Substitutions in a nanobody directed at the nitrite reductase small subunit

The target is the small subunit of nitrite reductase (NADH) from Acidobacteriaceae.

Target sequence: MSHWVRLCGVKEIPEPGSVMEVEAEGVAICLANVNGRLAALDNWCPHRRGPLGAGWIEGEAVVCPWHSWAFNTVTGIAEPPERARVDVMPVKIENDDLLVNLG

Starting nanobody (VHH), numbered sequentially like the target: QVQLVESGGGLVQAGGSLRLSCAASGFTSRPYFMGWYRQAPGKQRELVAAIIGGDRTHYADFVKGRFTISRGNAKNTVYLQMNSLSVEDTAVYYCATGALDDDTPPGYMYWGQGTQVTVSS

In silico complex, binder last:
């Protein structure tokens, strides 16, 4: 089942190359602006639950600030040598709002 | 008790320099990550620079080589040297680190109270 919820207004999205933490229905989400492409990932790094939304972008990956584990924003898969992943959730823009699918 | 204390902010002319300091205390183990973040009025807080492990550094793209993060002689002190400042750098600057022990919620970030940097044209 699809479950689209509002994350933020389009004027509140991060600048290109930046991330931020957003909450929707109690779910913490890392919102990344990867050179104009918006990606939504589970905010908690599986290593030590560091906050991806307090990190940065390198290439197409979000890097956790605590131990520099990097997760691809399309697949959620950690860059080698790490063996981990985070959920990546669909997003869309509707009526000047950014929505995420939590379903 | 964990404390982060920022200092070194102030008013500076465009083109000028400031050096921010952050002293961290109250940790049971040494922080692996220390970072500088900033927030301007009406904007979201954004990463400026991070130092990870020994001397690995990361800078936000807007820094463009103007700022340098470094550790001080005291192991829990970090600095941010800011050169060639412009009006767009006006913000409250925060020092931050991650929780390193089981006494705090997972994912928790410790933040200082912030230091104001104001760049006049």
């Amino acid at each position: 089942m699809s479950h689209w919820v509002r994350l933020c207004g389009v004027k509140e999205i991060p600048e290109p190359g930046s991330v931020m933490e957003v909450e929707a229905e109690g779910v913490a989400i890392c919102l990344a602006n990867v050179n104009g492409r918006l990606a939504a990932l589970d905010n908690w790094c599986p290593h030590r639950r560091g906050p991806l939304g307090a990190g940065w972008i390198e290439g197409e990956a979000v890097v956790c600030p605590w131990h520099s584990w990097a997760f691809n924003t399309v697949t959620g898969i950690a860059e080698p040598p790490e063996r981990a992943r985070v959920d990546v959730m669909p997003v869309k823009i509707e009526n000047d709002d950014l929505l995420v699918n939590l379903g | 008790q964990v404390q982060l204390v920022e200092s070194g902010g102030g008013l500076v002319q465009a083109g000028g320099s400031l050096r921010l300091s952050c002293a961290a205390s109250g940790f049971t183990s040494r922080p692996y990550f220390m970072g500088w973040y900033r927030q301007a009025p009406g904007k979201q807080r954004e990463l400026v620079a991070a130092i990870i492990g020994g001397d690995r550094t990361h800078y936000a793209d807007f820094v463009k080589g103007r700022f340098t993060i470094s550790r001080g002689n005291a192991k829990n002190t970090v600095y941010l040297q800011m050169n060639s400042l412009s009006v767009e750098d006006t913000a409250v600057y925060y020092c931050a680190t991650g929780a390193l022990d089981d006494d705090t919620p997972p994912g928790y970030m410790y933040w200082g109270q912030g230091t104001q940097v104001t760049v006049s044209s």

All structures and effects on binding described here are computed predictions, and none comes from a laboratory measurement.

(1) The first candidate carries M109→D in the binder's CDR3, and the modelled interaction becomes much weaker. In the starting design, the methionine rests against target P51 and W66, whereas with aspartate the nanobody cannot be placed reliably. A short, charged side chain is probably a poor partner for these two largely nonpolar rings. The starting sequence remains the working design.

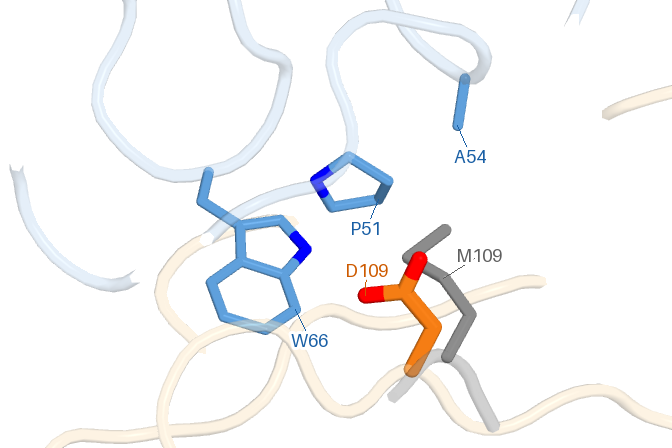
M109→D overlaid on the earlier design's pose near target P51, A54 and W66, with the old side chain gray, the new one orange and target residues blue. Throughout, dashed lines are the polar contacts of just the one model drawn; the discussion ignores those that don't recur across predictions.

(2) The pair F33→M/Y108→K, in CDR1 and CDR3, is predicted to be tolerated, with no clear gain. Methionine keeps the phenylalanine's contact with target P65 but loses that with W66, while lysine, like the tyrosine before it, only grazes W66. Elsewhere, binder K43 gains a salt bridge to target E15. Gains and losses may cancel, and the pair is not kept.

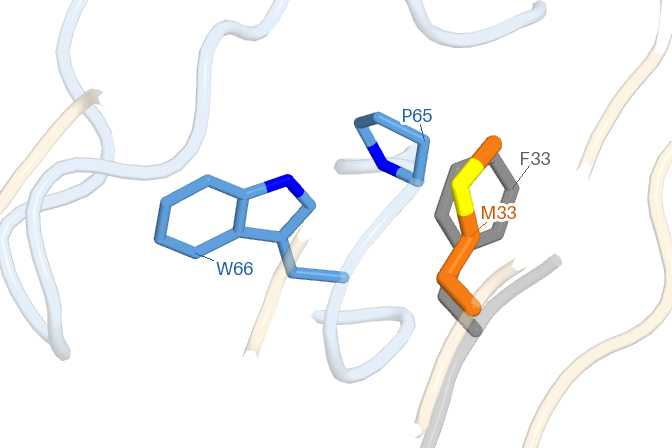
F33→M beside target P65 and W66.

(3) H58→M, in CDR2, is predicted to be severely damaging. The histidine both lies against target W56 and hydrogen bonds to it, and the candidate has no dependable bound arrangement. Methionine is flexible and nonpolar, so it presumably cannot stand in for a flat, polar ring. The binder keeps H58.

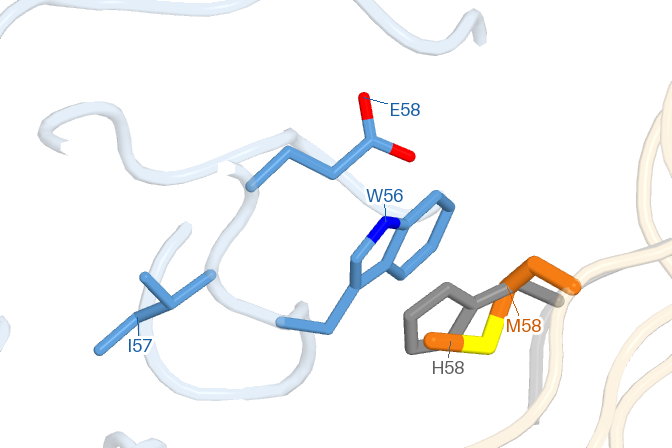
H58→M with target W56, I57 and E58.

(4) With G98→F in CDR3, the modelled interaction weakens sharply. The glycine makes only marginal contact with target W66, and phenylalanine leaves the nanobody's position uncertain. There may be no room for a ring here, or the loop may need the backbone freedom of glycine. The substitution is dropped.

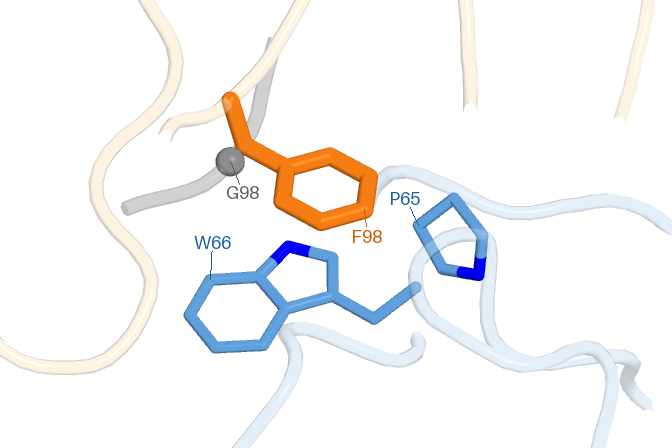
G98→F near target P65 and W66.

(5) A50→W, at the start of CDR2, makes the modelled interaction far weaker. Alanine just reaches target W56, and no trustworthy complex emerges with tryptophan. Binder L47, I52 and H58 already gather around that target ring, so a bulky addition probably crowds an occupied space. Alanine stays.

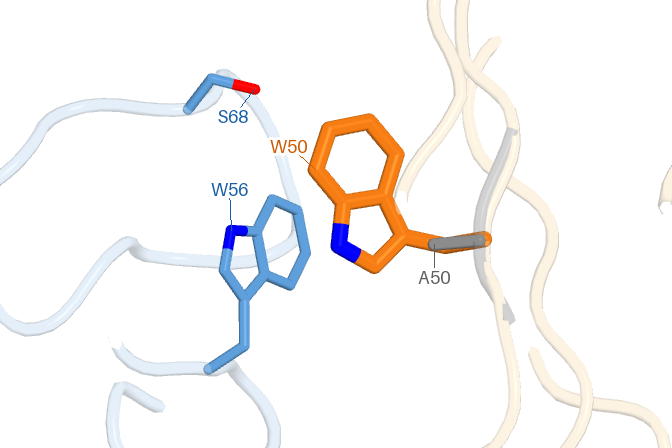
A50→W overlaid on the earlier design's pose, with target W56 and S68.

(6) Combining F33→M/G98→D is predicted to be highly damaging. Binder F33 normally covers target P65 and W66, with G98 at the edge of the latter, but this candidate cannot be positioned with confidence. Because M33 is tolerated in candidate 2 and replacing G98 is costly in candidate 4, aspartate is the likelier cause, although it is not tested alone. Neither substitution is kept.

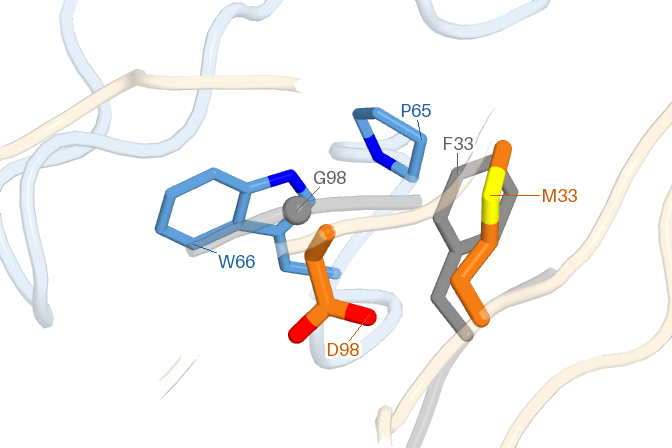
F33→M/G98→D with target P65 and W66.

(7) P106→W, in CDR3, makes the modelled interaction stronger. Proline contacts only target R49, while tryptophan lies against both R48 and R49, as suits a broad aromatic ring beside arginines. The neighbouring contacts also change: the backbone hydrogen bond of binder G107 moves from target R49 to R48, binder P105 gains a backbone hydrogen bond to R48, and binder Y32 settles against the same arginine. The benefit plausibly comes from this whole network, and the candidate becomes the working design.

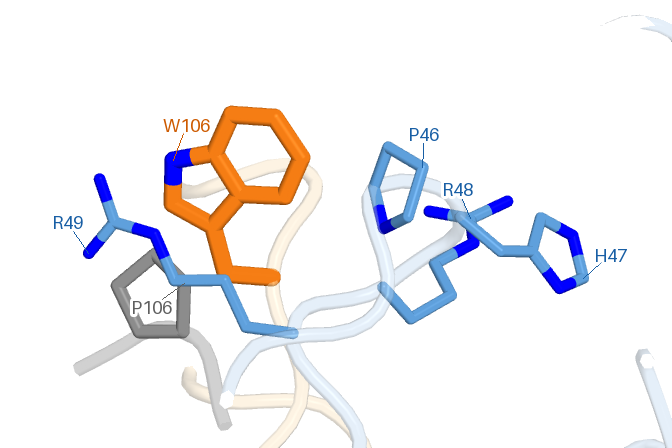
P106→W with target P46, H47, R48 and R49, the earlier binder overlaid on the candidate's pose.

(8) I52→Q/P105→D, in CDR2 and CDR3, is predicted to be advantageous. Isoleucine's nonpolar contact with target W56 gives way to a glutamine that hydrogen bonds to target S68 and the backbone of P65 and W66, and also leans on W66. An amide suits such a site because it can both donate and accept hydrogen bonds. Binder D105 retains proline's backbone bond to target R48 and brings a complementary charge nearby. This comparison cannot divide the credit, and both substitutions are carried forward.

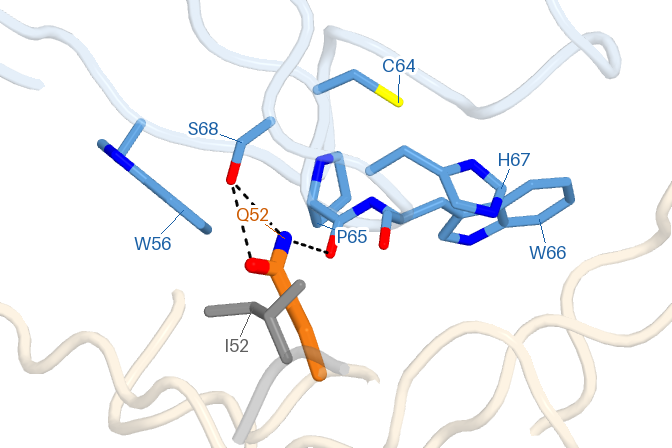
I52→Q among target W56, P65, W66 and S68.

(9) After G53→F in CDR2, the modelled interaction is essentially unchanged. Neither residue makes a lasting contact with the target, which suggests that the added ring lies outside the interface. The working design retains glycine.

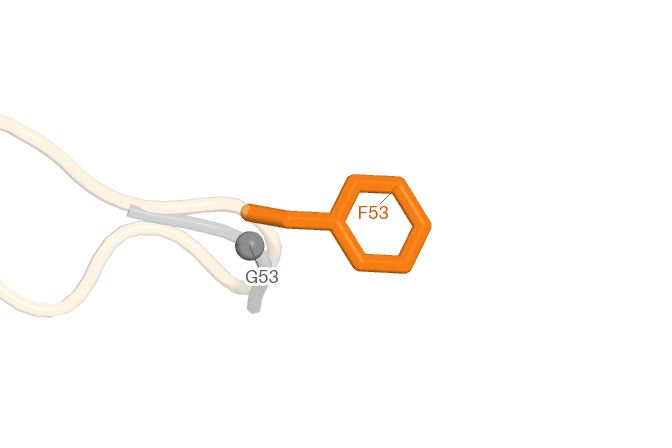
G53→F, with no target residue close enough to be drawn.

(10) With L100→N in CDR3, the modelled interaction gets stronger. Leucine only brushes target R48 and asparagine has no persistent partner on the target, so these contacts do not explain the gain. An indirect effect on the loop is possible. N100 joins the working design.

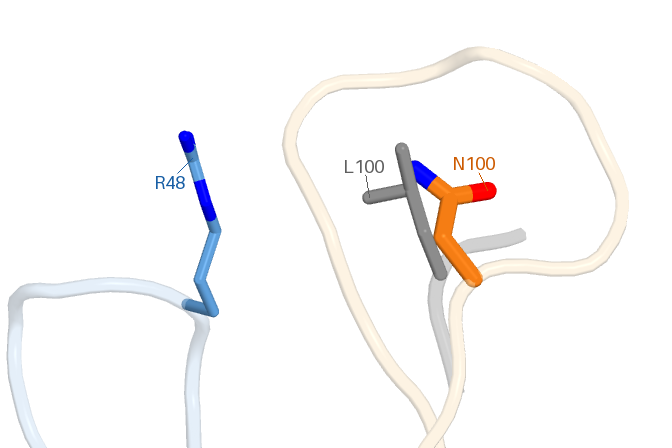
L100→N near target R48.

(11) Y108→A, also in CDR3, is predicted to be very damaging. Both side chains make only glancing contact with target W66. However, binder Y32 and G107 lose their hold on target R48, and a new contact between binder A99 and target W66 evidently does not compensate. The tyrosine may support the shape of the loop, a role that the long lysine of candidate 2 could perhaps fill in the earlier design. Y108 is retained.

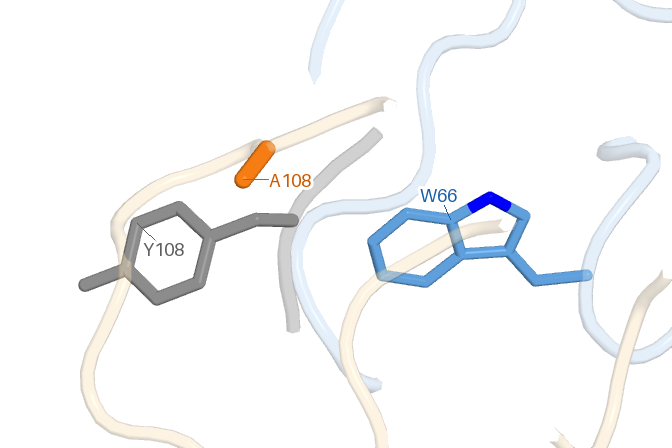
Y108→A beside target W66.

(12) G98→F, now applied to the current working design, again leaves the modelled interaction much weaker. As before, glycine sits at the fringe of target W66 and the phenylalanine candidate finds no reliable placement. The intervening substitutions apparently do not ease the constraint at this position, and glycine stays.

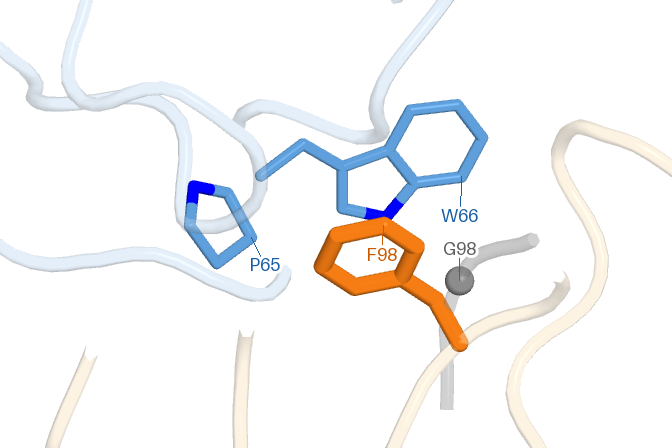
G98→F shown with target P65 and W66.

(13) The charge reversal D105→R in CDR3 weakens the modelled interaction greatly. In the working design, the aspartate by now forms a salt bridge with target R48, whereas arginine makes no steady contact, probably because like charges repel. Binder D101 picks up a salt bridge to R48, but binder Y32 and G107 lose their contacts with it, and framework Q44 parts from target M20. The aspartate is kept.

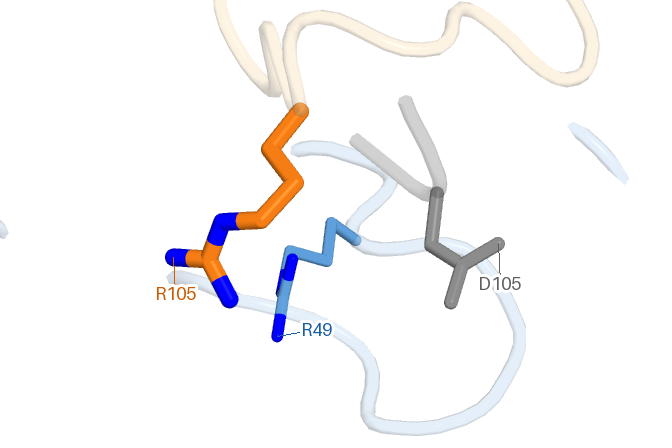
D105→R near target R49, the earlier binder overlaid on the candidate's pose.

(14) The reversion Q52→I in CDR2 is predicted to be strongly damaging. Isoleucine regains its contact with target W56 but cannot supply the side-chain hydrogen bonds to target S68 and the P65 backbone. Binder Y32 and G107 also disengage from target R48. This isolates one half of candidate 8 and indicates that glutamine matters in its own right, so it remains.

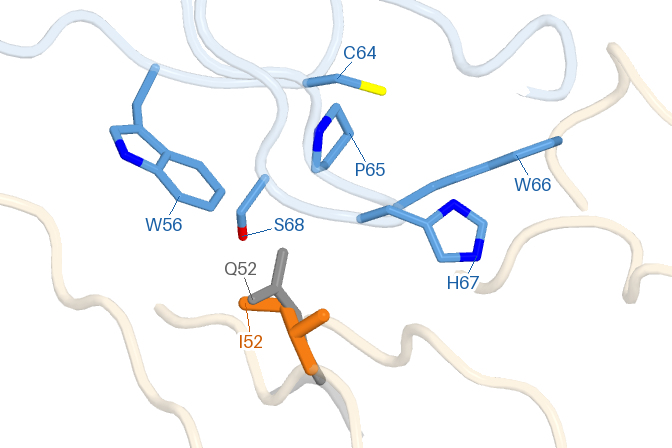
Q52→I among target W56, P65, W66 and S68.

(15) With G53→F/Y108→A, in CDR2 and CDR3, the modelled interaction is far weaker. Binder position 53 still has no stable contact and position 108 still skims target W66, but the nanobody shifts and its G107 loses the backbone bond to target R48. The single substitutions in candidates 9 and 11 point to alanine as the main cause. The pair is discarded.

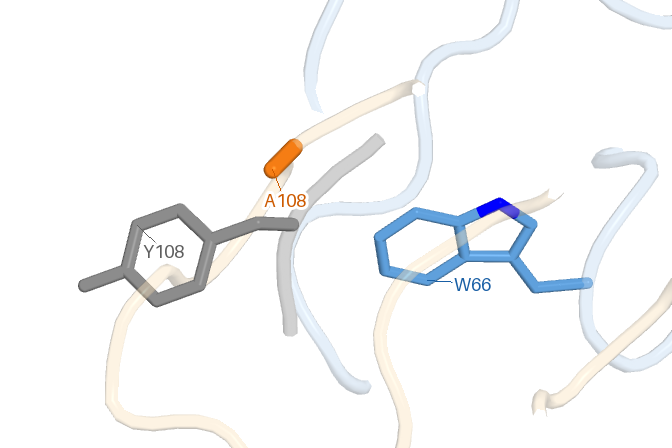
Y108→A, from the paired substitution, near target W66.

(16) The reversion W106→P in CDR3 is predicted to do substantial damage. Proline reaches only target R49, the backbone bond of binder G107 returns from target R48 to R49, and binder Y32 leaves R48. This mirrors candidate 7 and supports the inference that tryptophan organises the loop around R48. The binder keeps W106.

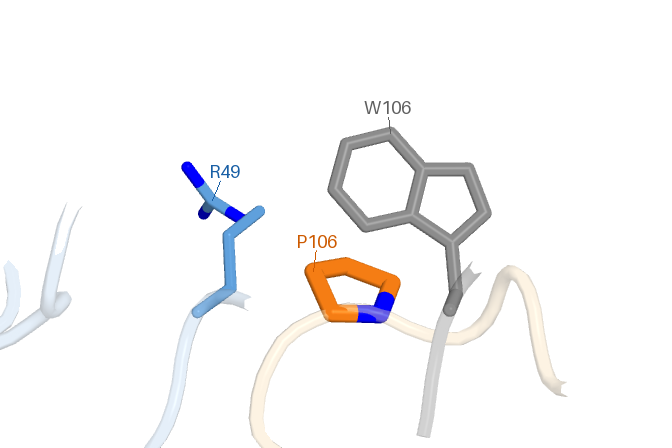
W106→P beside target R49, the earlier binder overlaid on the candidate's pose.

(17) R30→E/R56→K, in CDR1 and CDR2, is predicted to be tolerated without clear benefit. Binder position 30 has no regular target contact with either charge. At binder position 56, arginine's hydrogen bond to target S68 dwindles to a faint touch by lysine, suggesting that this bond contributes little. The working design is unchanged.

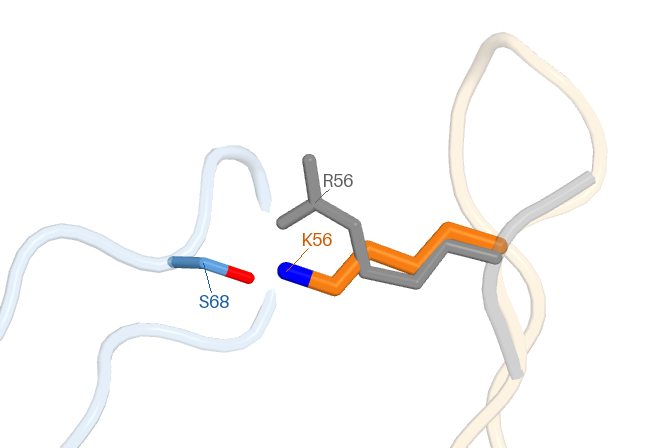
Binder R56→K near target S68.

The best design overall is candidate 10, which carries I52→Q/L100→N/P105→D/P106→W. Its modelled interaction is much stronger than that of the starting nanobody, and its interface is predicted with confidence.

Final sequence: QVQLVESGGGLVQAGGSLRLSCAASGFTSRPYFMGWYRQAPGKQRELVAAIQGGDRTHYADFVKGRFTISRGNAKNTVYLQMNSLSVEDTAVYYCATGANDDDTDWGYMYWGQGTQVTVSS

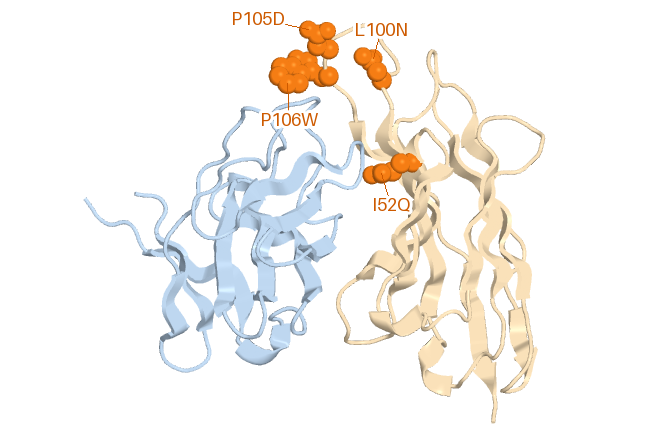
The whole final complex, with the target pale blue, the binder pale orange and the side chains that differ from the start as orange spheres.

The predictions favor a binder that engages target R48 in several ways at once: a large aromatic at binder position 106, an acidic residue at 105, a backbone hydrogen bond from G107 and the ring of Y32. Along the target loop from P65 to S68, they favor a hydrogen-bonding glutamine at binder position 52, with nonpolar F33 and M109 against target W66 and the nearby prolines. Binder H58 and L47 cover target W56, while framework Y37 and Q44 meet target A54 and M20, although of these four only H58 is tested.

Little direct contact does not make a position free to change, since the models also prefer glycine at binder position 98, a small residue at 50, tyrosine over alanine at 108 and asparagine over leucine at 100. Binder positions 30, 53 and 56 appear more permissive. The substitutions to avoid, on these predictions, are those that add bulk at 50 or 98, put an acid at 109 or a positive charge at 105, replace the polar residues at 52 or 58 with nonpolar ones, or shrink the side chains at 106 or 108 to proline or alanine.